A binder for this site on the Immunity protein 30 domain-containing protein from Bacillales faces a mixed chemical surface. The site is largely helical, with acidic side chains scattered among aromatic and aliphatic ones, so a partner has to cover nonpolar patches while leaving nearby carboxylates either paired or in water. The binder here is a nanobody (VHH). Nothing is measured in a laboratory: the structures and the effect of every mutation are computed predictions.

Target sequence: MKDNAKKLIISGDFKGANSLIEKEGKDFLEQIVLELGFDEGSIGTYSFVCHLITVKESSDLHYLASELLSTALCHLPDAYSSALFHARRALELNSEDISLKEYLLLFHDIPEQLINKEEARDIARDIAHKSKYITVENSVKNDKEGDNTTPKIRLDADE

Starting nanobody, numbered sequentially rather than by an antibody scheme: QVQLVESGGGVVQTGDSLMLSCTVSGHTLSDSNAGWFRQTPRKQREFVAAINWDGSWTAYGNSVKGRFTVSRDNAKNMVYLRMNSLKPEDTAVYFCAVRALSSGSSSFSLALPYWGQGTQVTVSS

The predicted pose of the binder on its target:
């Protein structure tokens, strides 16, 4: 299955490759794309992800494109700049995802500093605020939740 | 706070082996994907290796595949990179990186936002 999908991607048969992959789900897609990207190191794998984005754009696809460019394809010219575009778009499509915000900080930490210090500070502040809020929710759930199905948790309400 | 400290770098000869270590503190490594990146003298960032939280999946950059091995010891909160058959092209600052598993994300990821200070590896011809 993986070998057939990879052959189709290499040959440019993106519709055929997607037909094999889409029935297997997100994790299989990510594994195929990353494995092929590391095996080949070529722009063709990125082109396949872009094809999927044109079919049905999603946060996960933009993140996969960004991940591919910042890891397996990071040796290509302007790879980190292109990865940043995809990272920003992924976050736009899933704006509450703390992991995407953490990933975005990579673009400050690389030598090119594609995200400046001021923006990085704003991102880090937002992460800290949301992490604190999520931690409080989890603590209240663990301490008090015998049968609460969908709690609307506030610090004072749960104490 | 999460801290990553790389060690084991140095000056070696072509064909030598080295093992890099990364000590993770302030965070439980067993909840993290981990990896290694390197910054070459030409200032290009290059992916070296990655390993997922339970070690069931590894990946290697094309230039190091077959020569380098990433591993983890969750009990010691450490990540390792064994580098065999070193070449002058492997000269770089090597960075350990981790990604904490966090709520609100369903993606598996090689996005490793926490980085150490790096350790220099220099391979003489």
């Amino acid at each position: 299955m993986k070998d057939n999908a990879k052959k189709l991607i290499i040959s440019g048969d993106f519709k055929g490759a997607n037909s094999l992959i889409e029935k297997e789900g997100k994790d299989f897609l990510e594994q195929i794309v990353l494995e092929l990207g590391f095996d080949e190191g070529s722009i063709g794998t990125y082109s396949f992800v872009c094809h999927l984005i044109t079919v049905k754009e999603s946060s996960d696809l933009h993140y996969l494109a960004s991940e591919l460019l910042s890891t397996a394809l990071c040796h290509l010219p302007d790879a980190y700049s292109s990865a940043l575009f995809h990272a920003r778009r992924a976050l736009e499509l899933n704006s509450e995802d703390i992991s995407l915000k953490e990933y975005l900080l990579l673009f400050h930490d690389i030598p090119e500093q594609l995200i400046n210090k001021e923006e990085a500070r704003d991102i880090a502040r937002d992460i800290a605020h949301k992490s604190k809020y999520i931690t409080v929710e989890n603590s209240v759930k663990n301490d008090k939740e015998g049968d609460n199905t969908t709690p609307k948790i506030r610090l004072d309400a749960d104490e | 706070q999460v801290q990553l400290v790389e060690s084991g770098g140095g000056v070696v000869q072509t064909g030598d082996s080295l093992m890099l270590s990364c000590t993770v503190s302030g965070h439980t490594l067993s909840d993290s994907n981990a990896g290694w990146f390197r910054q070459t003298p030409r200032k290009q960032r290059e992916f070296v290796a990655a390993i997922n939280w339970d070690g069931s999946w590894t990946a290697y950059g094309n230039s190091v595949k077959g020569r380098f091995t990433v591993s983890r010891d969750n009990a010691k909160n450490m990540v390792y990179l064994r580098m065999n058959s070193l070449k002058p092209e492997d000269t770089a600052v090597y960075f350990c990186a981790v990604r904490a598993l966090s709520s609100g994300s369903s993606s598996f990821s090689l996005a490793l936002p926490y980085w150490g200070q790096g350790t220099q590896v220099t391979v003489s011809s």

The starting design engages the target through both loops and framework. In CDR3, S109 hydrogen-bonds to target Y63, A111 rests against target Y63 and Y103, and L110 lies on target F38 while its backbone bonds to target E67. Binder A59, in CDR2, also meets F38. From the framework, F47 covers target F38 and T71, while F37, Q39, R45 and W115 touch target T71, P111, Y80 and L106, respectively. Each mutant is compared with the template, the best design up to that point.

The CDR3 mutation S102R leaves predicted affinity about the same. The serine has no stable partner, whereas the arginine reaches target Y63 and S99. The nanobody also shifts and its Q39 leaves target P111, which may offset the gain. The template is unchanged.

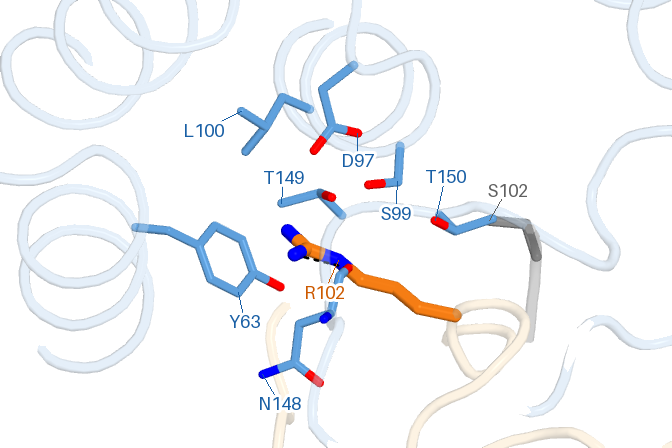
S102R near target Y63, D97 and S99, with the old side chain gray, the new one orange and target residues blue. Only one of the repeated predictions is pictured each time, with dashes for its possible hydrogen bonds; the description keeps to bonds found in a majority of the models.

R99Y, also in CDR3, gives a poorer predicted binder. The arginine only grazes target Y63 and S99, and the tyrosine mutant cannot be placed reliably, so contacts offer no explanation. Losing a positive charge near an acidic surface is one possible cause.

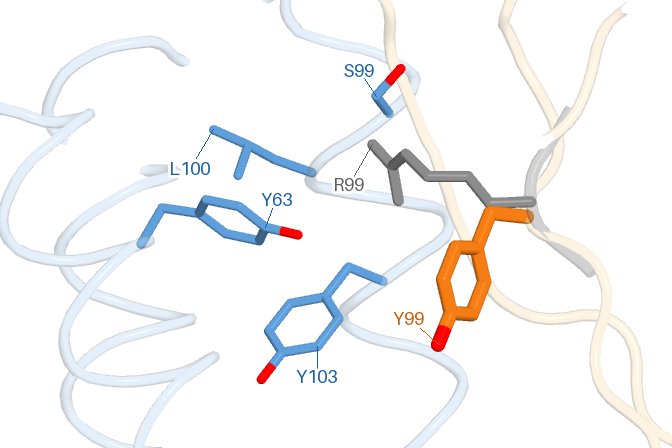
R99Y laid onto the template's pose, with target Y63, S99, L100 and Y103.

With L110F in CDR3, computed binding goes up sharply. Phenylalanine sits on target F38 as leucine does, though without the backbone hydrogen bond to target E67, and pairing two aromatic rings plausibly improves the fit. In the adjusted pose, binder Q39 leaves target P111, but binder Q44 meets target H75, the backbones of binder R45 and target H75 hydrogen-bond, and binder F108 settles against target E35. This mutant becomes the template.

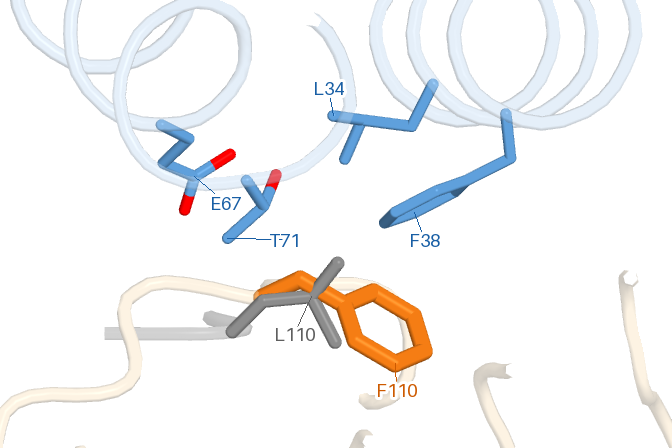
L110F among target L34, F38, E67 and T71.

F108T, two residues earlier in the loop, is strongly disfavored by the calculation. The phenylalanine spans Q31, L34 and E35 on a target helix, while the threonine holds no lasting contact, probably because it is too small to cover that surface. The nanobody moves, and its Q44, A111 and L112 separate from target H75, Y63 and T71, respectively.

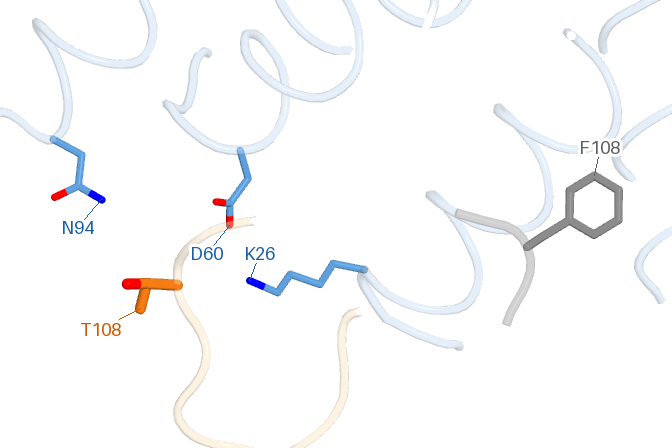
F108T with the template laid onto the mutant's pose, near target K26, D60 and N94.

Predicted affinity is also much lower for F108H. Histidine retains target Q31 but not L34 or E35, suggesting that a smaller, more polar ring cannot replace the phenyl group. Binder R45 gains target P111, while binder A111, L112 and Y114 lose their respective links to target Y63, T71 and E102.

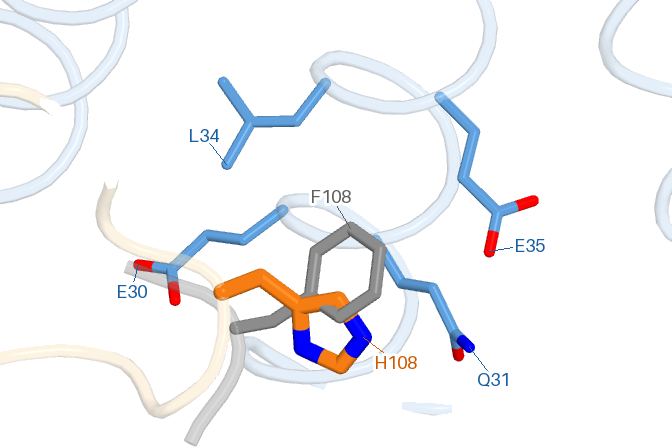
F108H beside target E30, Q31, L34 and E35.

The CDR3 mutation A111S is computed to be highly unfavorable. The alanine nestles against target Y63 and Y103, whereas the serine, in a shifted pose, merely brushes target E67 and T71. A hydroxyl may be costly to bury beside those rings. The backbone bond between binder R45 and target H75 is among the other losses.

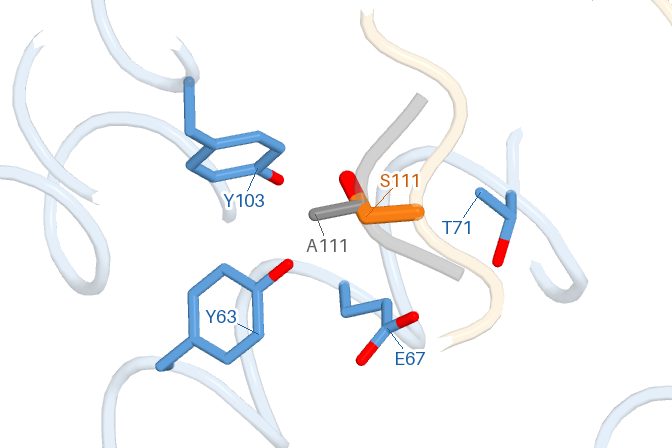
A111S with target Y63, E67, T71 and Y103.

F110H sends computed binding steeply down. The histidine leaves target F38 to lie against target Y63 and L100 and hydrogen-bond to target D97. Binder W57 gains a bond to target D39, but binder Q44 and R45 release target H75. The new polar bonds apparently do not make up for the nonpolar contact with F38 and the pose that accompanies it.

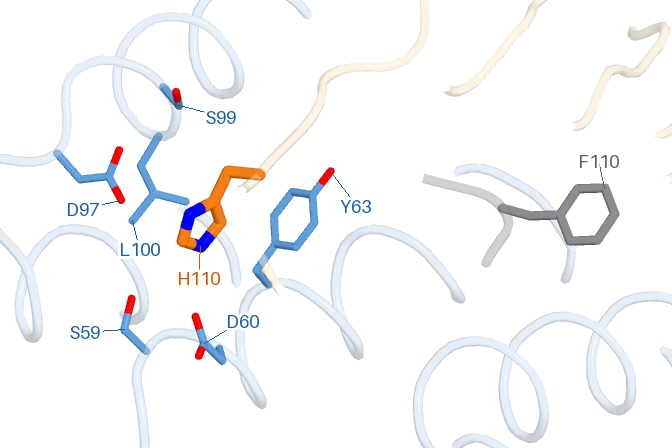
F110H with the template laid onto the mutant's pose, near target Y63, D97 and L100.

Y114F, at the end of CDR3, makes a much poorer predicted binder. The tyrosine leans on target E102 and hydrogen-bonds to it; without the hydroxyl, the ring finds no steady partner, which suggests that polarity matters here. The framework regains some of its starting contacts and lets go of target H75.

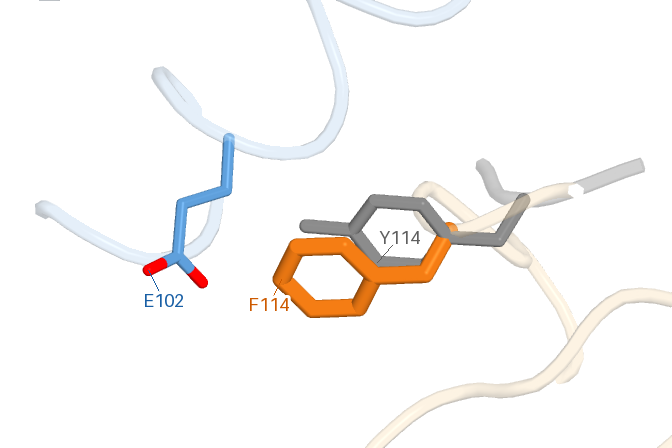
Y114F beside target E102.

The calculation heavily disfavors S109L in CDR3. The serine hydrogen-bonds to target E67, while the leucine bonds to it through the backbone and presses against both E67 and target Y63. The added bulk seems to displace its neighbors, since binder F110 comes off target F38 and binder A111 off target Y63.

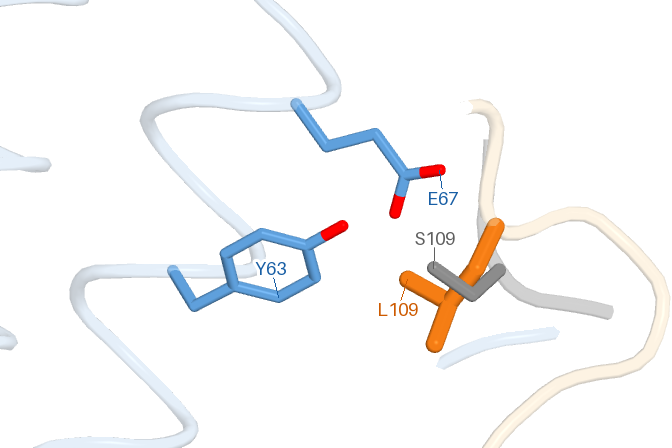
S109L with target Y63 and E67.

With Y114N, predicted affinity is much higher. The tyrosine's contact with target E102 gives way to asparagine resting on target D109, and the nanobody repositions. Binder R45 gains target Y80 and a salt bridge to target E112, and binder F47 reaches target A72. In exchange, binder F108 loses target E35, and binder A111 loses target Y63 and Y103. A smaller residue that remains polar may let the framework seat better. The template now carries L110F and Y114N.

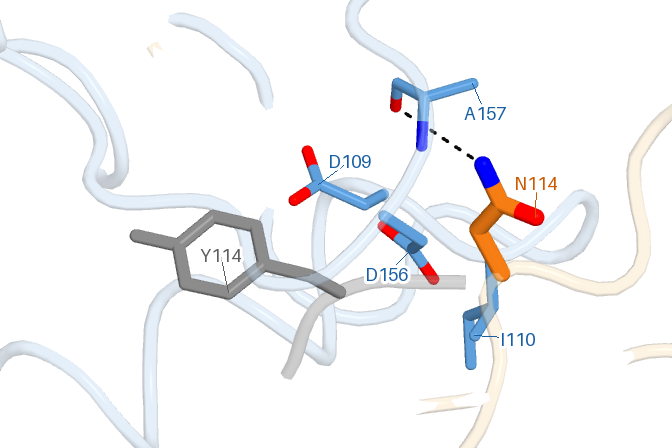
Y114N with the preceding template laid onto the mutant's pose, near target D109 and I110.

G104N in CDR3 is computed to be neutral and is not retained. The glycine makes no consistent contact and the asparagine only skims target S99, so this position appears peripheral.

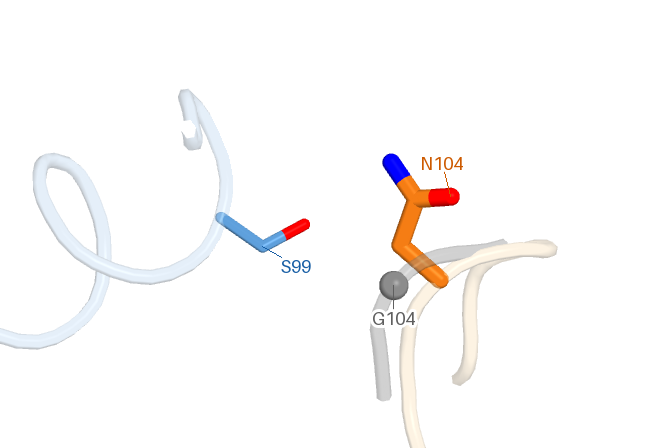
G104N beside target S99.

Computed binding drops a long way with F110S. In the current template, F110 both covers target F38 and bonds through its backbone to target E67; the serine does neither. The pose changes, breaking the backbone bond from binder R45 to target H75 and a salt bridge from binder K65 to target D39. The ring therefore seems to steady distant parts of the interface.

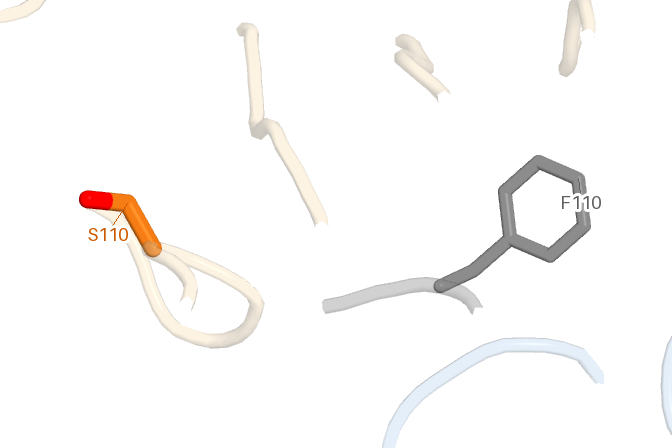
F110S with the template laid onto the mutant's pose.

S109L, repeated on the template that includes Y114N, is again computed to be very unfavorable. Here the serine has only faint contact with target Y63 and E67, so a lost serine hydrogen bond cannot explain both results. The leucine mutant forms a backbone bond to E67 but shifts, parting binder A50, W57 and R99 from target F38, E35 and S99, respectively. Poor accommodation of the larger side chain fits both cases.

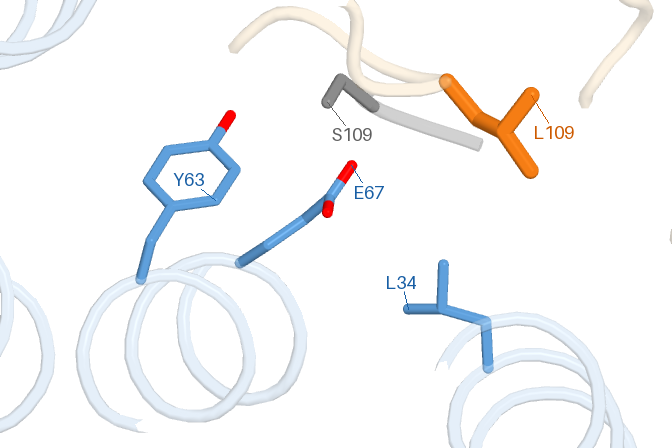
S109L among target L34, Y63 and E67.

R99K makes little difference to predicted affinity. In this template the arginine hydrogen-bonds to target Y63 and S99 and lies against target Y103, whereas the lysine only grazes target Y63 and D147. Several contacts elsewhere lapse, including binder N114 with target D109, but binder F108 regains target E35 and binder S109 bonds to target E67. These gains and the conserved charge may compensate. The template keeps arginine.

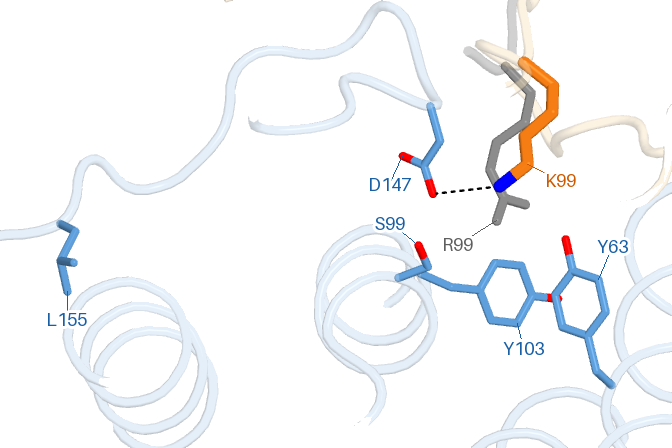
R99K with target Y63, S99, Y103 and D147.

The CDR3 mutant S105H is about as good a predicted binder as the template, which stays in place. The serine's hydrogen bond to target S99 is replaced by one from histidine to target D97, along with contact with target Y63. The exchange appears to be an even one.

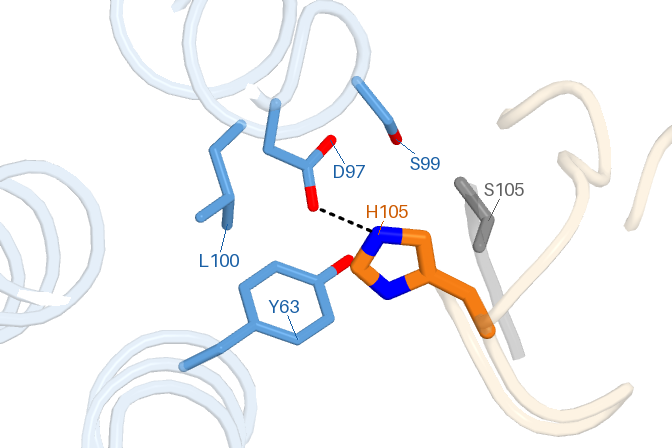
S105H near target Y63, D97, S99 and L100.

A111Y lowers computed binding. The alanine now sits just within reach of target T71 and L106, and the tyrosine makes fuller contact with L106. Although binder L112 gains target F107, the altered pose pulls binder R45 away from target C74, H75 and Y80. The large ring seems to gain local packing at the framework's expense.

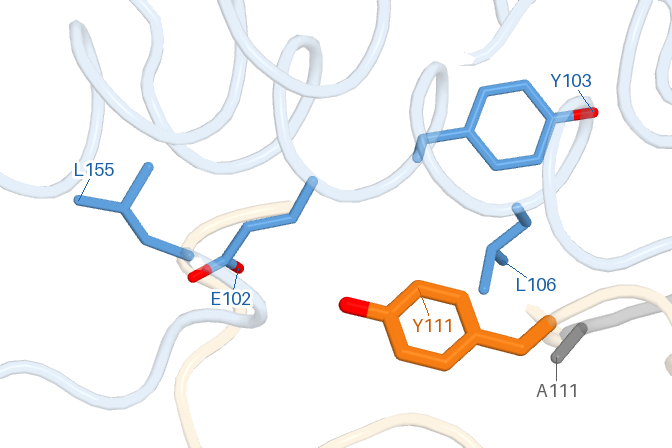
A111Y with target E102, Y103, L106 and L155.

Predicted affinity is far lower with R99G. Glycine keeps none of the arginine's contacts with target Y63, S99 and Y103. As the nanobody moves, its W57, K65 and S106 also lose their polar links to target E35, D39 and E30, respectively. Taken with the tolerated lysine and the disfavored tyrosine, this points to a need for a long, positively charged side chain, though glycine may also loosen the loop.

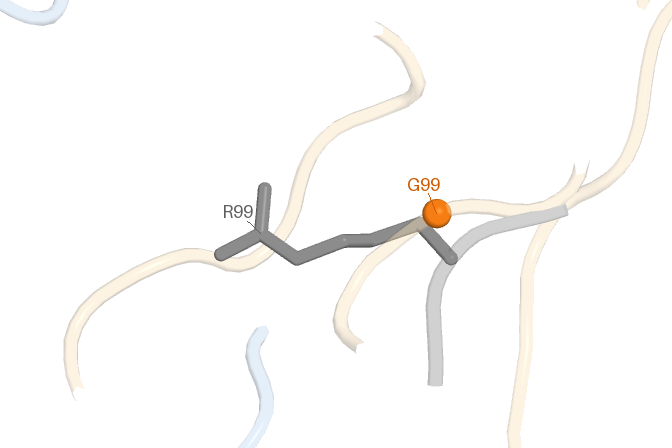
R99G with the template laid onto the mutant's pose.

F110N is strongly disfavored by the calculation. The asparagine loses both the contact with target F38 and the backbone bond to target E67. Binder R99 forms a salt bridge with E67 in the new pose, but binder R45, F47 and W57 lose their respective links to target C74, A72 and E35. As with histidine and serine, a polar side chain appears ill suited to the surface of F38.

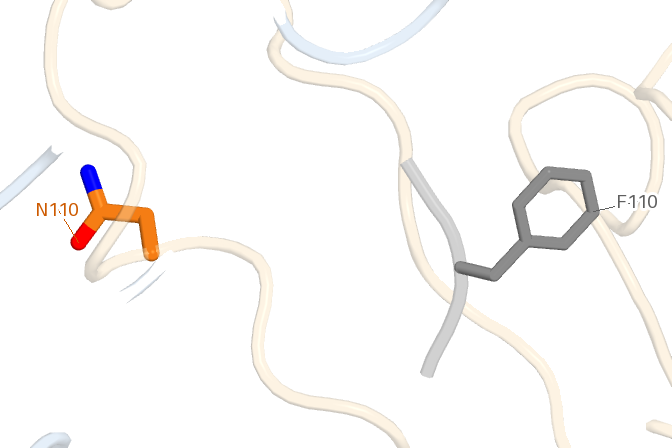
F110N with the template laid onto the mutant's pose.

The best design overall carries L110F and Y114N. It is a far better predicted binder than the starting nanobody, and its interface is modelled with confidence.

Final sequence: QVQLVESGGGVVQTGDSLMLSCTVSGHTLSDSNAGWFRQTPRKQREFVAAINWDGSWTAYGNSVKGRFTVSRDNAKNMVYLRMNSLKPEDTAVYFCAVRALSSGSSSFSFALPNWGQGTQVTVSS

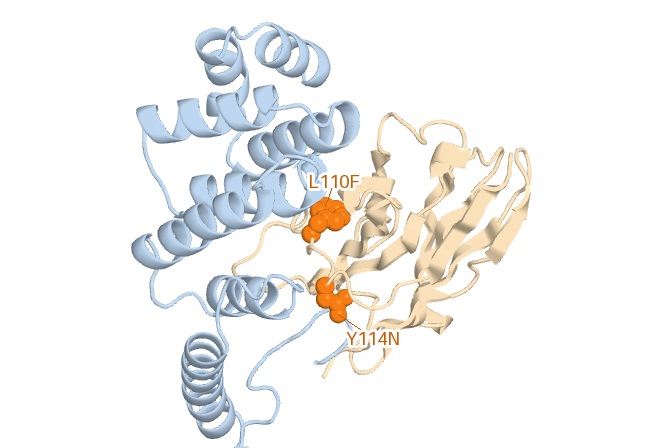
The final complex, with the target pale blue, the binder pale orange and the side chains of binder F110 and N114 as orange spheres.

Against this target, the predictions favor a binder that surrounds target F38 with nonpolar groups, here F47, A50, W57, A59 and F110. At binder position 110, phenylalanine is preferred to leucine, and polar replacements are strongly disfavored. Phenylalanine is also preferred to threonine or histidine at binder position 108, beside target Q31. A second patch, spanning target S70 to H75 together with Y80, L106 and P111, is held by binder L112 and framework residues F37, Q44, R45 and W115. A compact polar asparagine at binder position 114, next to target D109, appears to help seat this region.

The predictions also favor polar and charged partners for the acidic residues, with binder R45, K65, W57 and S106 meeting target E112, D39, E35 and E30, although no mutation tests these pairs directly. Binder position 99 does best with arginine or lysine, while positions 102, 104 and 105 accept the mutations tried without benefit. The changes to avoid are leucine in place of binder S109, added polarity or bulk at A111, a purely nonpolar ring at position 114, and any local gain that costs the modelled hold on target F38 or H75.